# Swapping residues in a nanobody against a Eubacteriales methyltransferase

The target is a methyltransferase from Eubacteriales, or possibly one domain of it.

Target sequence: MNKLTIEIYLPAVLQRFDVQVPADMKLSQITQLVSEALAQLSGSLYSADTFPILCDQKSGEILNINMTAWDLGLRNGSRLMLI

Starting nanobody, numbered sequentially along its chain: QVQLVESGGGLVQAGDSLRLSCAASGRTSGIYVMAWFRQAPGKEREFVAAILRSSDRTYYADSVRGRFTISKDNAKNTVNLRMNSLKSEDTAIYYCAALVYVPTRNRHRGKLTLYWGQGTQVTVSS

Here is the predicted structure of the unmutated complex.
């Protein structure tokens, strides 16, 4: 199974996470799980409440999480931000 | 490193029940979420169910809600998936997954890794 390691920056707690994701899985399949884990890790300073927004860290472009990492052109070391 | 071993797969008929189990070993202290995914031939791997380590909070894919139940035993680092009212579209390889956090010396940076088991085949015949 092809895997990618992406970096997710969580500005609510000023932390970065290296997250390994399958390249051919829709990001929506794992985004909720990652958000819930980050909420636990932050002691509830970050809320995985309703609708996590995932965007490119440099450009701010909002990503369509119903696409796979392959479809979005993500590569090892891609830098994303979770709001 | 975390190792995951699934068990309980098999061949059953539509309407039957089946229970899958997943045992985690290795550096399990960092596990924050345990989950089941599945992959049917020619399809992408899809989420089935998840359970949080620190609470009893659970999540289900719409296609299995009401039919499947995820549960855990934190002392044994196991997660179970009870599958009732099985349908032919439930035929897939079922993968256990664990989301593991490892802090680094840089308090502004942590590592979150999704570990996978080798999978167990579930085949539902009509």
């Amino acid at each position: 199974m092809n895997k990618l390691t992406i970096e997710i920056y969580l500005p609510a707690v000023l932390q970065r996470f290296d997250v390994q994701v399958p390249a051919d899985m829709k990001l929506s399949q794992i985004t909720q799980l990652v958000s819930e884990a980050l909420a636990q890790l932050s002691g509830s300073l970050y809320s995985a409440d309703t609708f996590p927004i995932l965007c490119d860290q440099k450009s701010g472009e909002i990503l369509n999480i119903n696409m796979t990492a392959w479809d979005l052109g993500l590569r090892n070391g891609s830098r994303l931000m979770l709001i | 490193q975390v190792q995951l071993v699934e068990s309980g797969g098999g061949l059953v008929q539509a309407g039957d029940s089946l229970r899958l189990s997943c045992a985690a070993s290795g550096r399990t202290s960092g596990i924050y979420v345990m989950a089941w995914f599945r992959q049917a031939p020619g399809k992408e791997r899809e989420f089935v169910a998840a359970i949080l380590r620190s609470s009893d909070r659970t999540y289900y894919a719409d296609s299995v809600r009401g039919r499947f139940t995820i549960s855990k035993d934190n002392a044994k680092n196991t997660v179970n998936l009870r599958m009732n009212s099985l349908k032919s579209e439930d035929t897939a390889i079922y993968y256990c997954a664990a989301l593991v956090y490892v802090p680094t010396r840089n308090r502004h940076r942590g590592k979150l890794t999704l570990y996978w088991g080798q999978g167990t085949q579930v085949t539902v015949s009509s």

All structures and binding outcomes here are computed predictions, so experiments might show something different.

## S55T + T113D

The binder's S55, in CDR2, has no steady target contact, and its T113, in CDR3, only grazes target Q20. Is S55T + T113D likely to reinforce the interaction?

Yes, binding is predicted to strengthen, and this design becomes the reference, the running best on which further swaps are made. T55 still has no steady partner and D113 still grazes target Q20, so the contacts do not explain the gain.

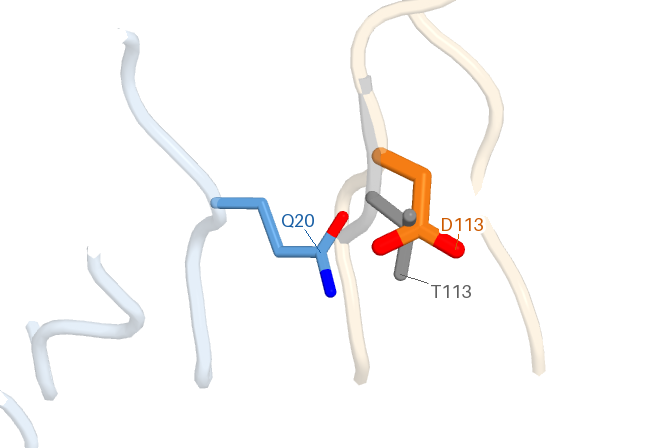
T113D beside target Q20, with the old side chain gray, the new one orange and target residues blue. Dashes in these pictures mark polar contacts in a single prediction; a bond that most other predictions lack is treated as absent in the text.

## L52G

The binder's L52, in CDR2, rests against E36 and Q40 on a target helix. Does L52G raise binding?

It does in the prediction, and the swap is kept. Glycine hardly reaches those residues, but binder V33, A35 and F47 gain contact with target E36, L33 and Q29, respectively. Removing the leucine may let the surrounding surface settle closer to the helix.

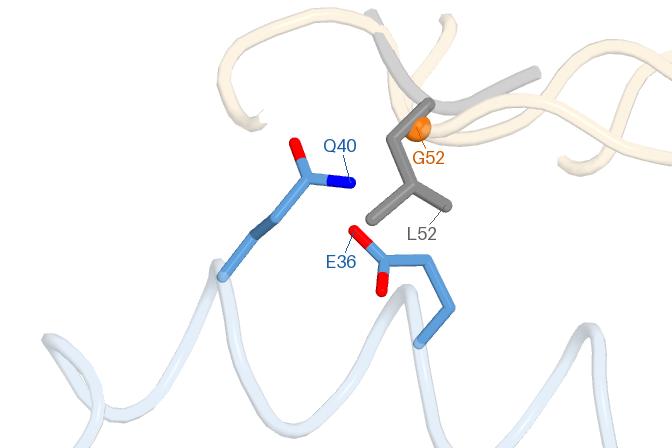
L52G beside target E36 and Q40.

## R53F + S54K

In CDR2, the binder's R53 brushes target Q40, and its S54 hydrogen-bonds to that glutamine. Does R53F + S54K help, hurt or make no difference?

It makes little predicted difference, so the reference stays. F53 remains peripheral, while K54 lies against target Q40 with a backbone hydrogen bond. Binder A50 loses contact with target L33. The new side chains reach no new partner, which may be why they add nothing.

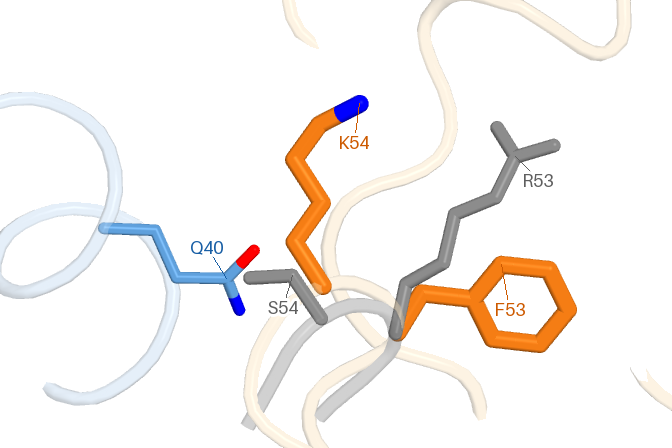
R53F and S54K near target Q40.

## G110R

The binder's G110, in CDR3, hydrogen-bonds backbone to backbone with D18 on a target strand. How does G110R compare with the reference?

It is predicted to underperform and is dropped. R110 hydrogen-bonds to target Q15, touches Q15 and F17, and pairs with the backbone of R16 and D18. However, binder Y101 loses target F17, and binder H108 loses its backbone bond to target R16. The long side chain may win its contacts by unsettling the loop.

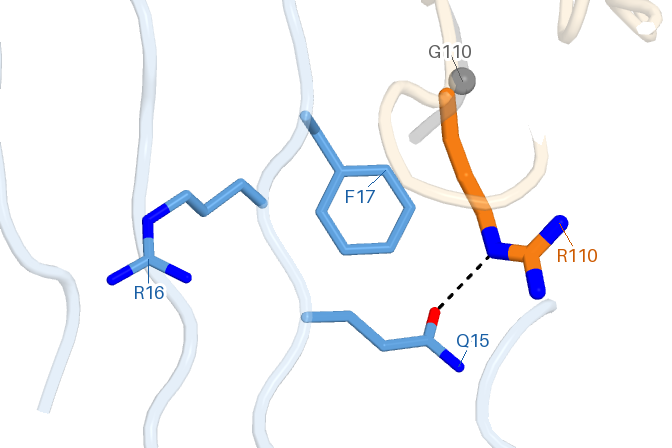
G110R with target Q15, R16 and F17.

## R109L

The binder's R109, in CDR3, forms salt bridges with target E7 and D18 but also presses against the positively charged target R16. Is the binder improved by R109L?

It appears so, with stronger predicted binding, and the swap carries forward. L109 only skims target R16 and F17, and binder H108 loses its backbone bond to R16. Further along, binder K111 meets target Q20, binder L112 meets target A37, and binder D113 forms a salt bridge with target K3. Relief of charge repulsion and a reseated loop may outweigh the lost bonds.

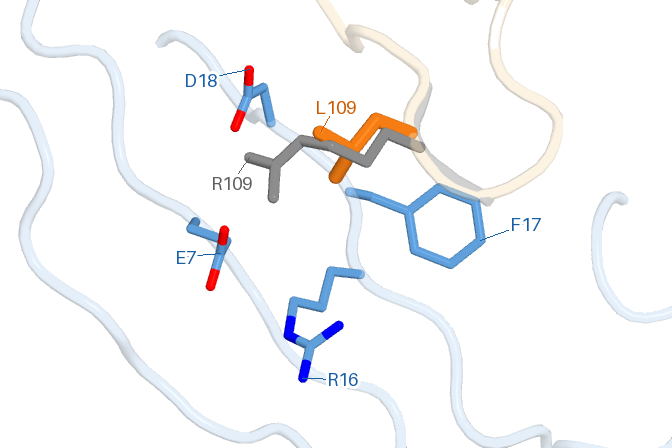
R109L with target E7, R16, F17 and D18.

## Y32K + G52S

The binder's Y32, in CDR1, lies against target A37, Q40 and L41, with a backbone hydrogen bond to Q40. Its G52 scarcely reaches target E36 and Q40. What would you expect Y32K + G52S to do to binding?

The expected effect is to weaken it, so neither swap is kept. K32 preserves the tyrosine's contacts, and S52 hydrogen-bonds to target E36 and Q40, but binder T55 loses its hold on both. Serine may be displacing a useful neighbor, though this trial cannot separate the swaps.

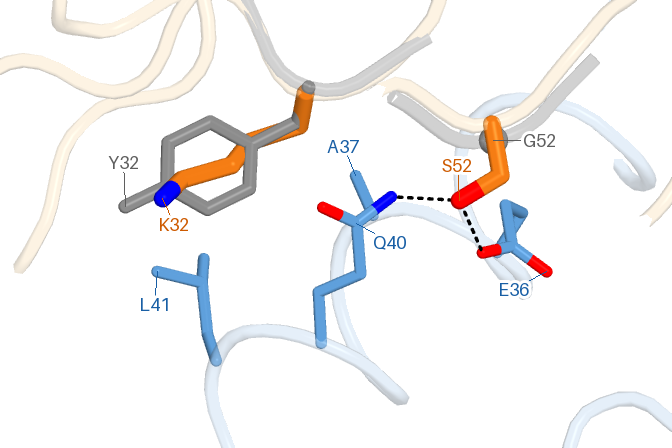
Y32K and G52S with target E36, A37, Q40 and L41.

## Y32S + S54G + Y59T

Binder Y32 covers target A37, Q40 and L41, and binder S54 hydrogen-bonds to Q40. In CDR2, binder Y59 lies across target Q32 and E36, hydrogen-bonding to the latter. Is Y32S + S54G + Y59T likely to reinforce the interaction?

No, it is predicted to undermine it severely, and the reference stands. S32 touches only target A37, G54 keeps just a backbone bond to target Q40, and T59 hardly reaches target Q32. Despite some new contacts elsewhere, shrinking these side chains together probably uncovers too much of the helix.

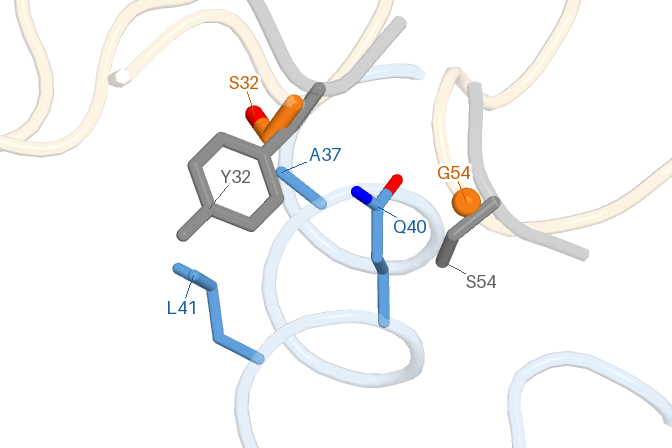
Y32S and S54G with target A37, Q40 and L41.

## V33Y + L99D

The binder's V33, in CDR1, touches target L33, E36 and A37, and its L99, in CDR3, sits on target L33, V34 and A37. Does V33Y + L99D raise binding?

It doesn't; predicted binding falls sharply, and both swaps are discarded. The binder cannot be placed reliably, so its new contacts are unknown. Burying aspartate against a hydrophobic patch is generally costly, and tyrosine may be too large for the valine's space. Either could be responsible.

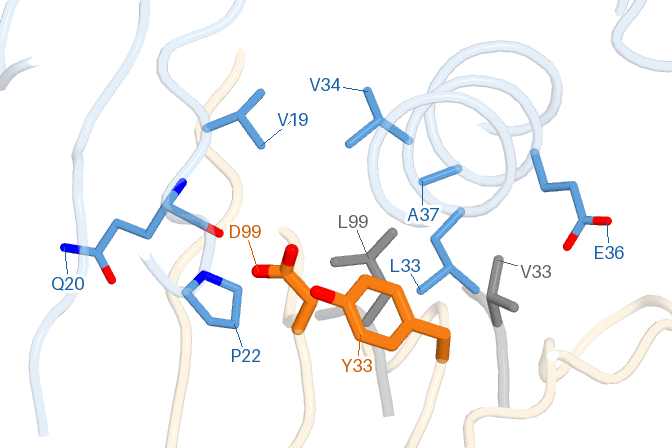
V33Y and L99D with target residues including L33, V34, E36 and A37.

## L114F

The binder's L114, late in CDR3, makes a backbone hydrogen bond with target K3. Is L114F helpful, harmful or neutral?

It is predicted to help and joins the reference. In place of that bond, F114 nestles among target V21, P22, M25 and L33. Binder F37 trades target Q29 for M25, while binder V33 and A35 lose target L33. The ring probably fills a hydrophobic patch that leucine leaves unused.

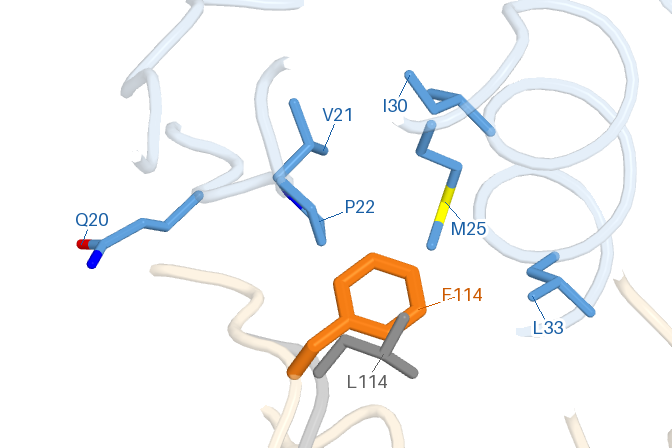
L114F with target Q20, V21, P22, M25, I30 and L33.

## Y32K

Binder Y32 still rests on target A37, Q40 and L41, with its backbone bond to Q40. How does Y32K alone compare with the reference?

It is predicted to match the reference and is not adopted. K32 keeps these contacts, probably because its long hydrocarbon stem can stand in for the ring. This points to G52S as the likelier cause of the loss with Y32K + G52S, although the reference has since gained F114.

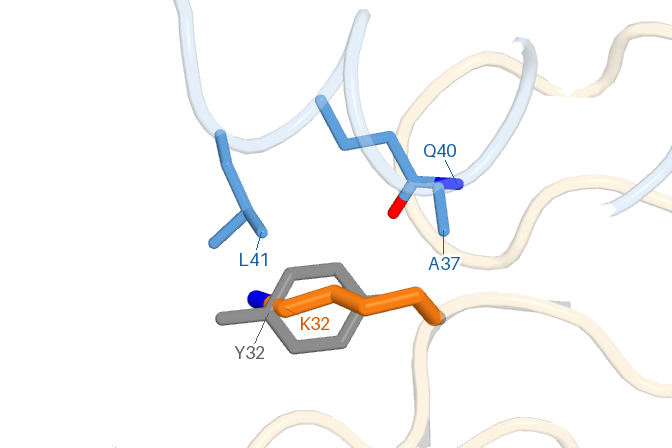
Y32K beside target A37, Q40 and L41.

## Y32Q + V33I + L112F

Binder Y32 touches target A37, Q40 and L41, and binder V33 touches target E36 and A37. In CDR3, binder L112 pairs with the backbone of target D18 and Q20 while its side chain meets V19, A37, L38 and L41. Does Y32Q + V33I + L112F improve the binder?

It appears not; predicted binding worsens, and the swaps are dropped. Q32 loses packing against target Q40, I33 keeps the valine's partners, and F112 adds target F17. Binder L99 loses target A37. Extra bulk may crowd an already filled site, but no single swap can be blamed.

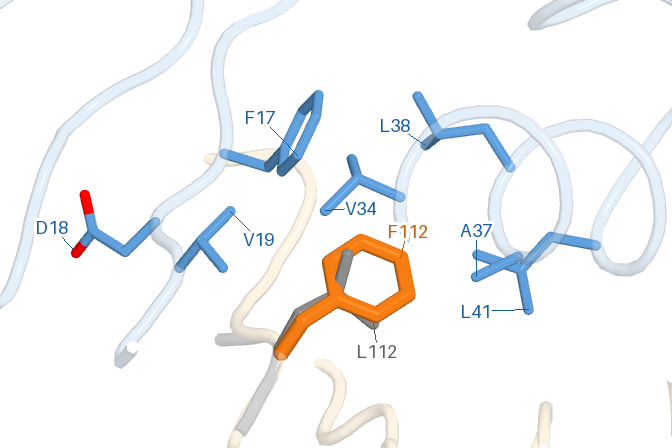
L112F with target F17, D18, V19, V34, A37, L38 and L41.

## S54N

The binder's S54 holds target Q40 through backbone and side-chain hydrogen bonds. What should S54N do to binding strength, if anything?

Probably nothing, according to the prediction, so serine stays. N54 makes the same bonds, suggesting that either small polar residue can do this job.

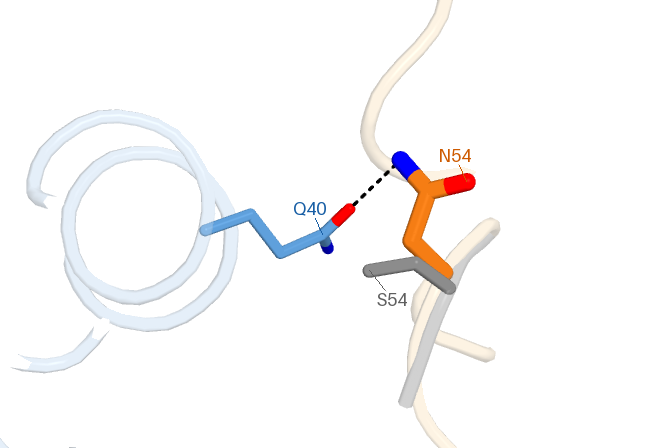
S54N beside target Q40.

## Y32V + L109R

Binder Y32 lies on target A37, Q40 and L41, and binder L109 now leans on target R16. Is Y32V + L109R likely to reinforce the interaction?

No, it is predicted to leave it much as it is, and the reference holds. V32 keeps target A37, L41 and the backbone bond to Q40. R109 still touches target R16 and regains the salt bridge to D18. Nearby backbone bonds form, but binder K111 and D113 lose packing against target D18 and Q20, respectively, so gains and losses may cancel.

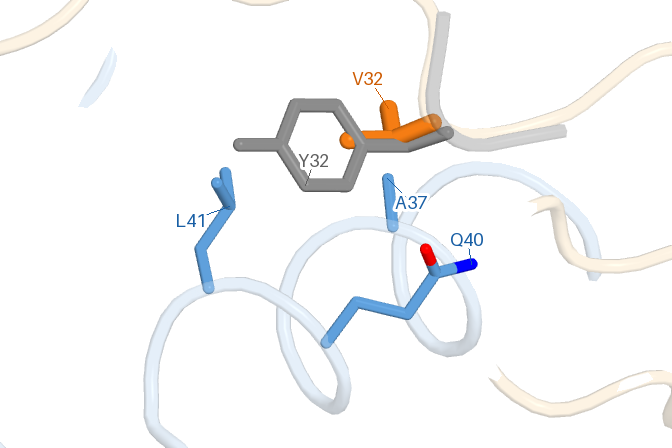
Y32V beside target A37, Q40 and L41.

## S54Y

Binder S54 has target Q40 as its only partner, held by hydrogen bonds. Does S54Y raise binding?

It doesn't; computed binding is flat, and the swap is set aside. Y54 keeps the backbone bond and lies against target Q40 instead of making the side-chain bond. The position seems to have room for a ring but little to offer it.

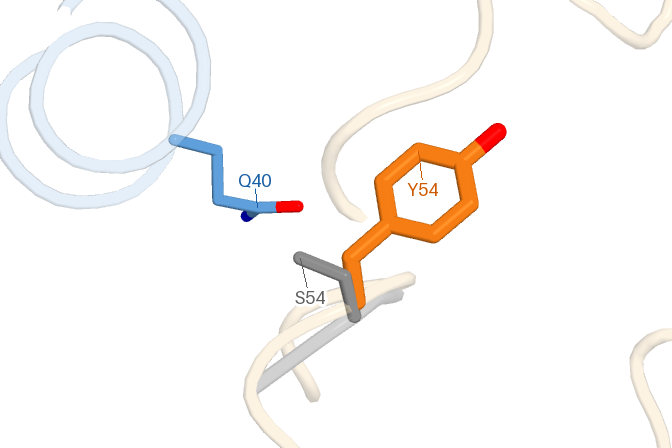
S54Y beside target Q40.

## Y59E + L109Y

Binder Y59 covers target Q32 and E36 and hydrogen-bonds to E36, while binder L109 touches target R16. Does Y59E + L109Y help, hurt or change nothing?

It hurts predicted binding badly and is rejected. E59 loses target E36 and only brushes Q32. Y109 touches target R16 and D18 and hydrogen-bonds to D18, while binder K111, L112 and D113 each lose some packing. Replacing an aromatic ring with a negative charge near target E36 is a plausible cause. It would fit the large loss in the trial containing Y59T, though neither trial isolates position 59.

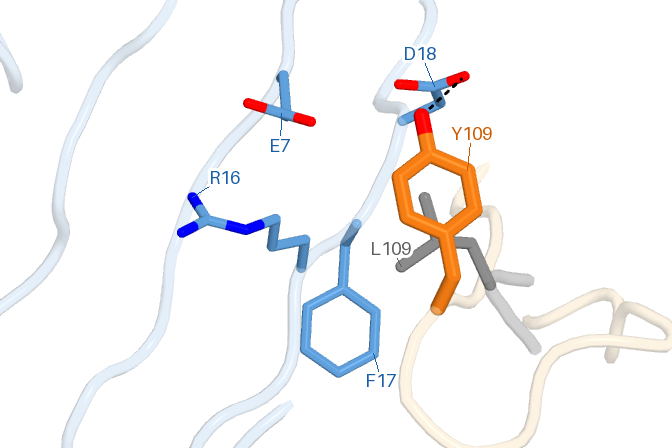
L109Y with target E7, R16, F17 and D18.

## R53D + R57K

In CDR2, binder R53 grazes target Q40, and binder R57 lies against target E36 in a salt bridge. How does R53D + R57K fare against the reference?

It is predicted to perform about equally, so both arginines stay. D53 is just as peripheral, and K57 forms a salt bridge with target D49 instead of E36. One ion pair may simply substitute for the other.

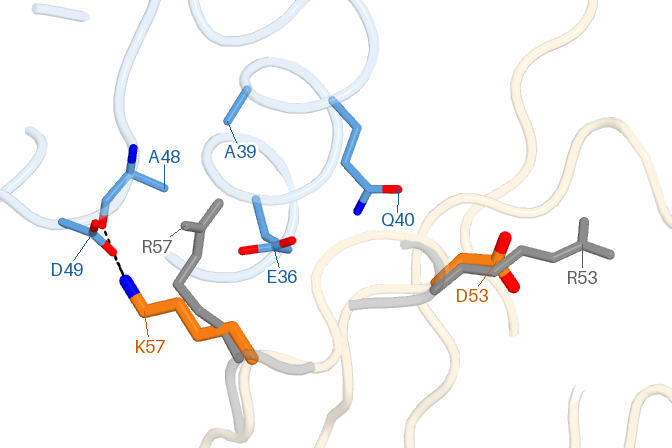
R53D and R57K with target E36, A39, Q40, A48 and D49.

## Y32L

The ring of binder Y32 sits against target A37, Q40 and L41. Is the binder improved by Y32L?

It appears not; predicted binding hardly changes, and tyrosine remains. L32 keeps the same partners and the backbone bond to target Q40. As with lysine, the result suggests that this spot does not need an aromatic ring.

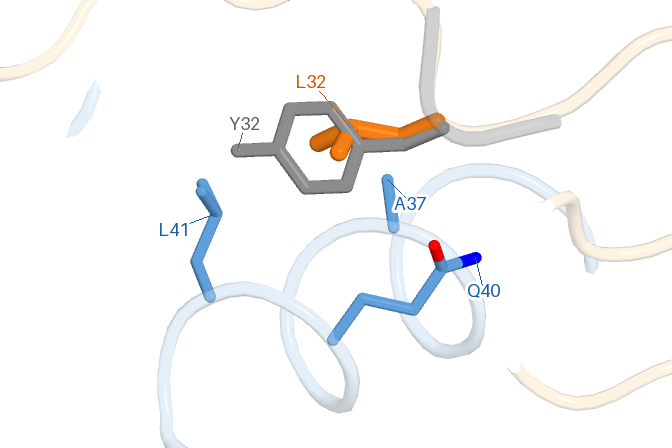
Y32L beside target A37, Q40 and L41.

## Y101T + L109R + G110P

In CDR3, binder Y101 touches target L41, binder L109 touches target R16, and binder G110 now only skims target F17 and D18. What would you expect Y101T + L109R + G110P to do to binding?

The expected effect is to strengthen it, and all three swaps are kept. T101 retains target L41, and R109 forms salt bridges with target E7 and D18 without leaning on R16. P110 rests on target F17 and pairs with the backbone of D18, although binder L112 loses target A37 and L38. Proline may stiffen the loop in a shape that points arginine toward the acidic residues, but the credit belongs to the combination.

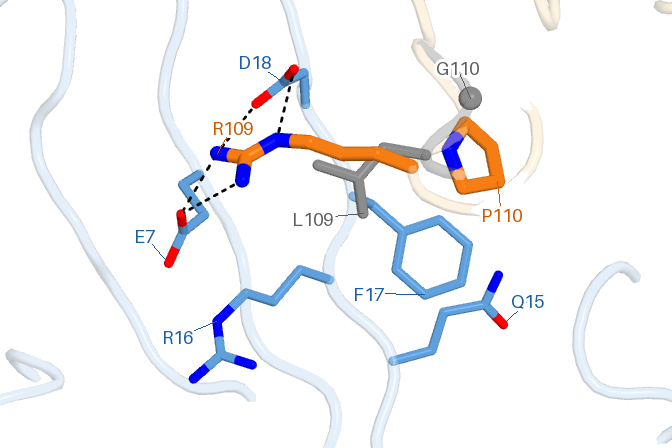
L109R and G110P with target E7, Q15, R16, F17 and D18.

## L52G + S55T + Y101T + G110P + T113D + L114F

Which design comes out best overall? It is the one carrying these six swaps, with position 109 back at its original arginine. It is predicted to bind far better than the start, and its interface is modelled with confidence.

Final sequence: QVQLVESGGGLVQAGDSLRLSCAASGRTSGIYVMAWFRQAPGKEREFVAAIGRSTDRTYYADSVRGRFTISKDNAKNTVNLRMNSLKSEDTAIYYCAALVTVPTRNRHRPKLDFYWGQGTQVTVSS

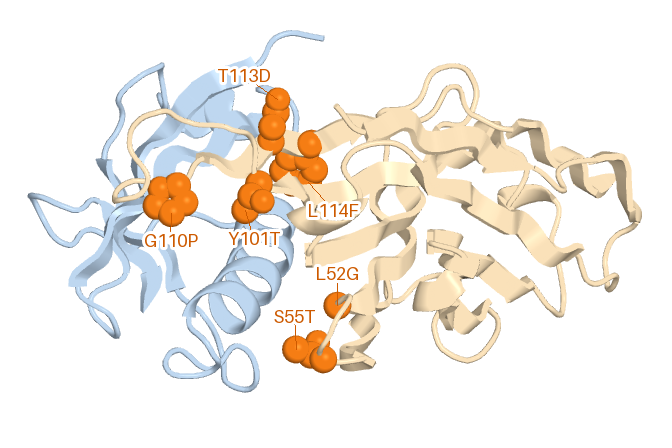
The whole final complex, with the target pale blue, the binder pale orange and the side chains that differ from the start as orange spheres.

## What does this target want from a binder?

The predictions favor a CDR3 that runs along the target strand, with binder P110 and L112 making backbone bonds to target D18, and L112 also to Q20. They favor hydrophobic side chains beside it: binder L99 on target L33, V34 and A37, binder L112 on target V19 and L41, and binder F114 on target V21, P22, M25 and L33. The binder's framework residues F37 and W116 add cover over target M25.

Charges seem to depend on their setting. Binder D113 pairs with target K3. Arginine at binder position 109 loses to leucine when it also crowds target R16, yet it belongs to the best design, where it sits next to proline and meets only the target's acidic E7 and D18.

Along the target helix, the predictions favor glycine at binder position 52 and keeping binder Y59 over target Q32 and E36. Binder position 32 accepts tyrosine, leucine or lysine, and apparently valine, all of which reach target A37 and L41. Binder positions 53 and 54 tolerate varied side chains without gain.

The predictions argue against arginine at binder position 110 and a larger residue at 52. With less certainty, because the swaps come in groups, they also argue against acidic residues at 59 or 99, extra bulk at 33 or 112, and shrinking 32, 54 and 59 together.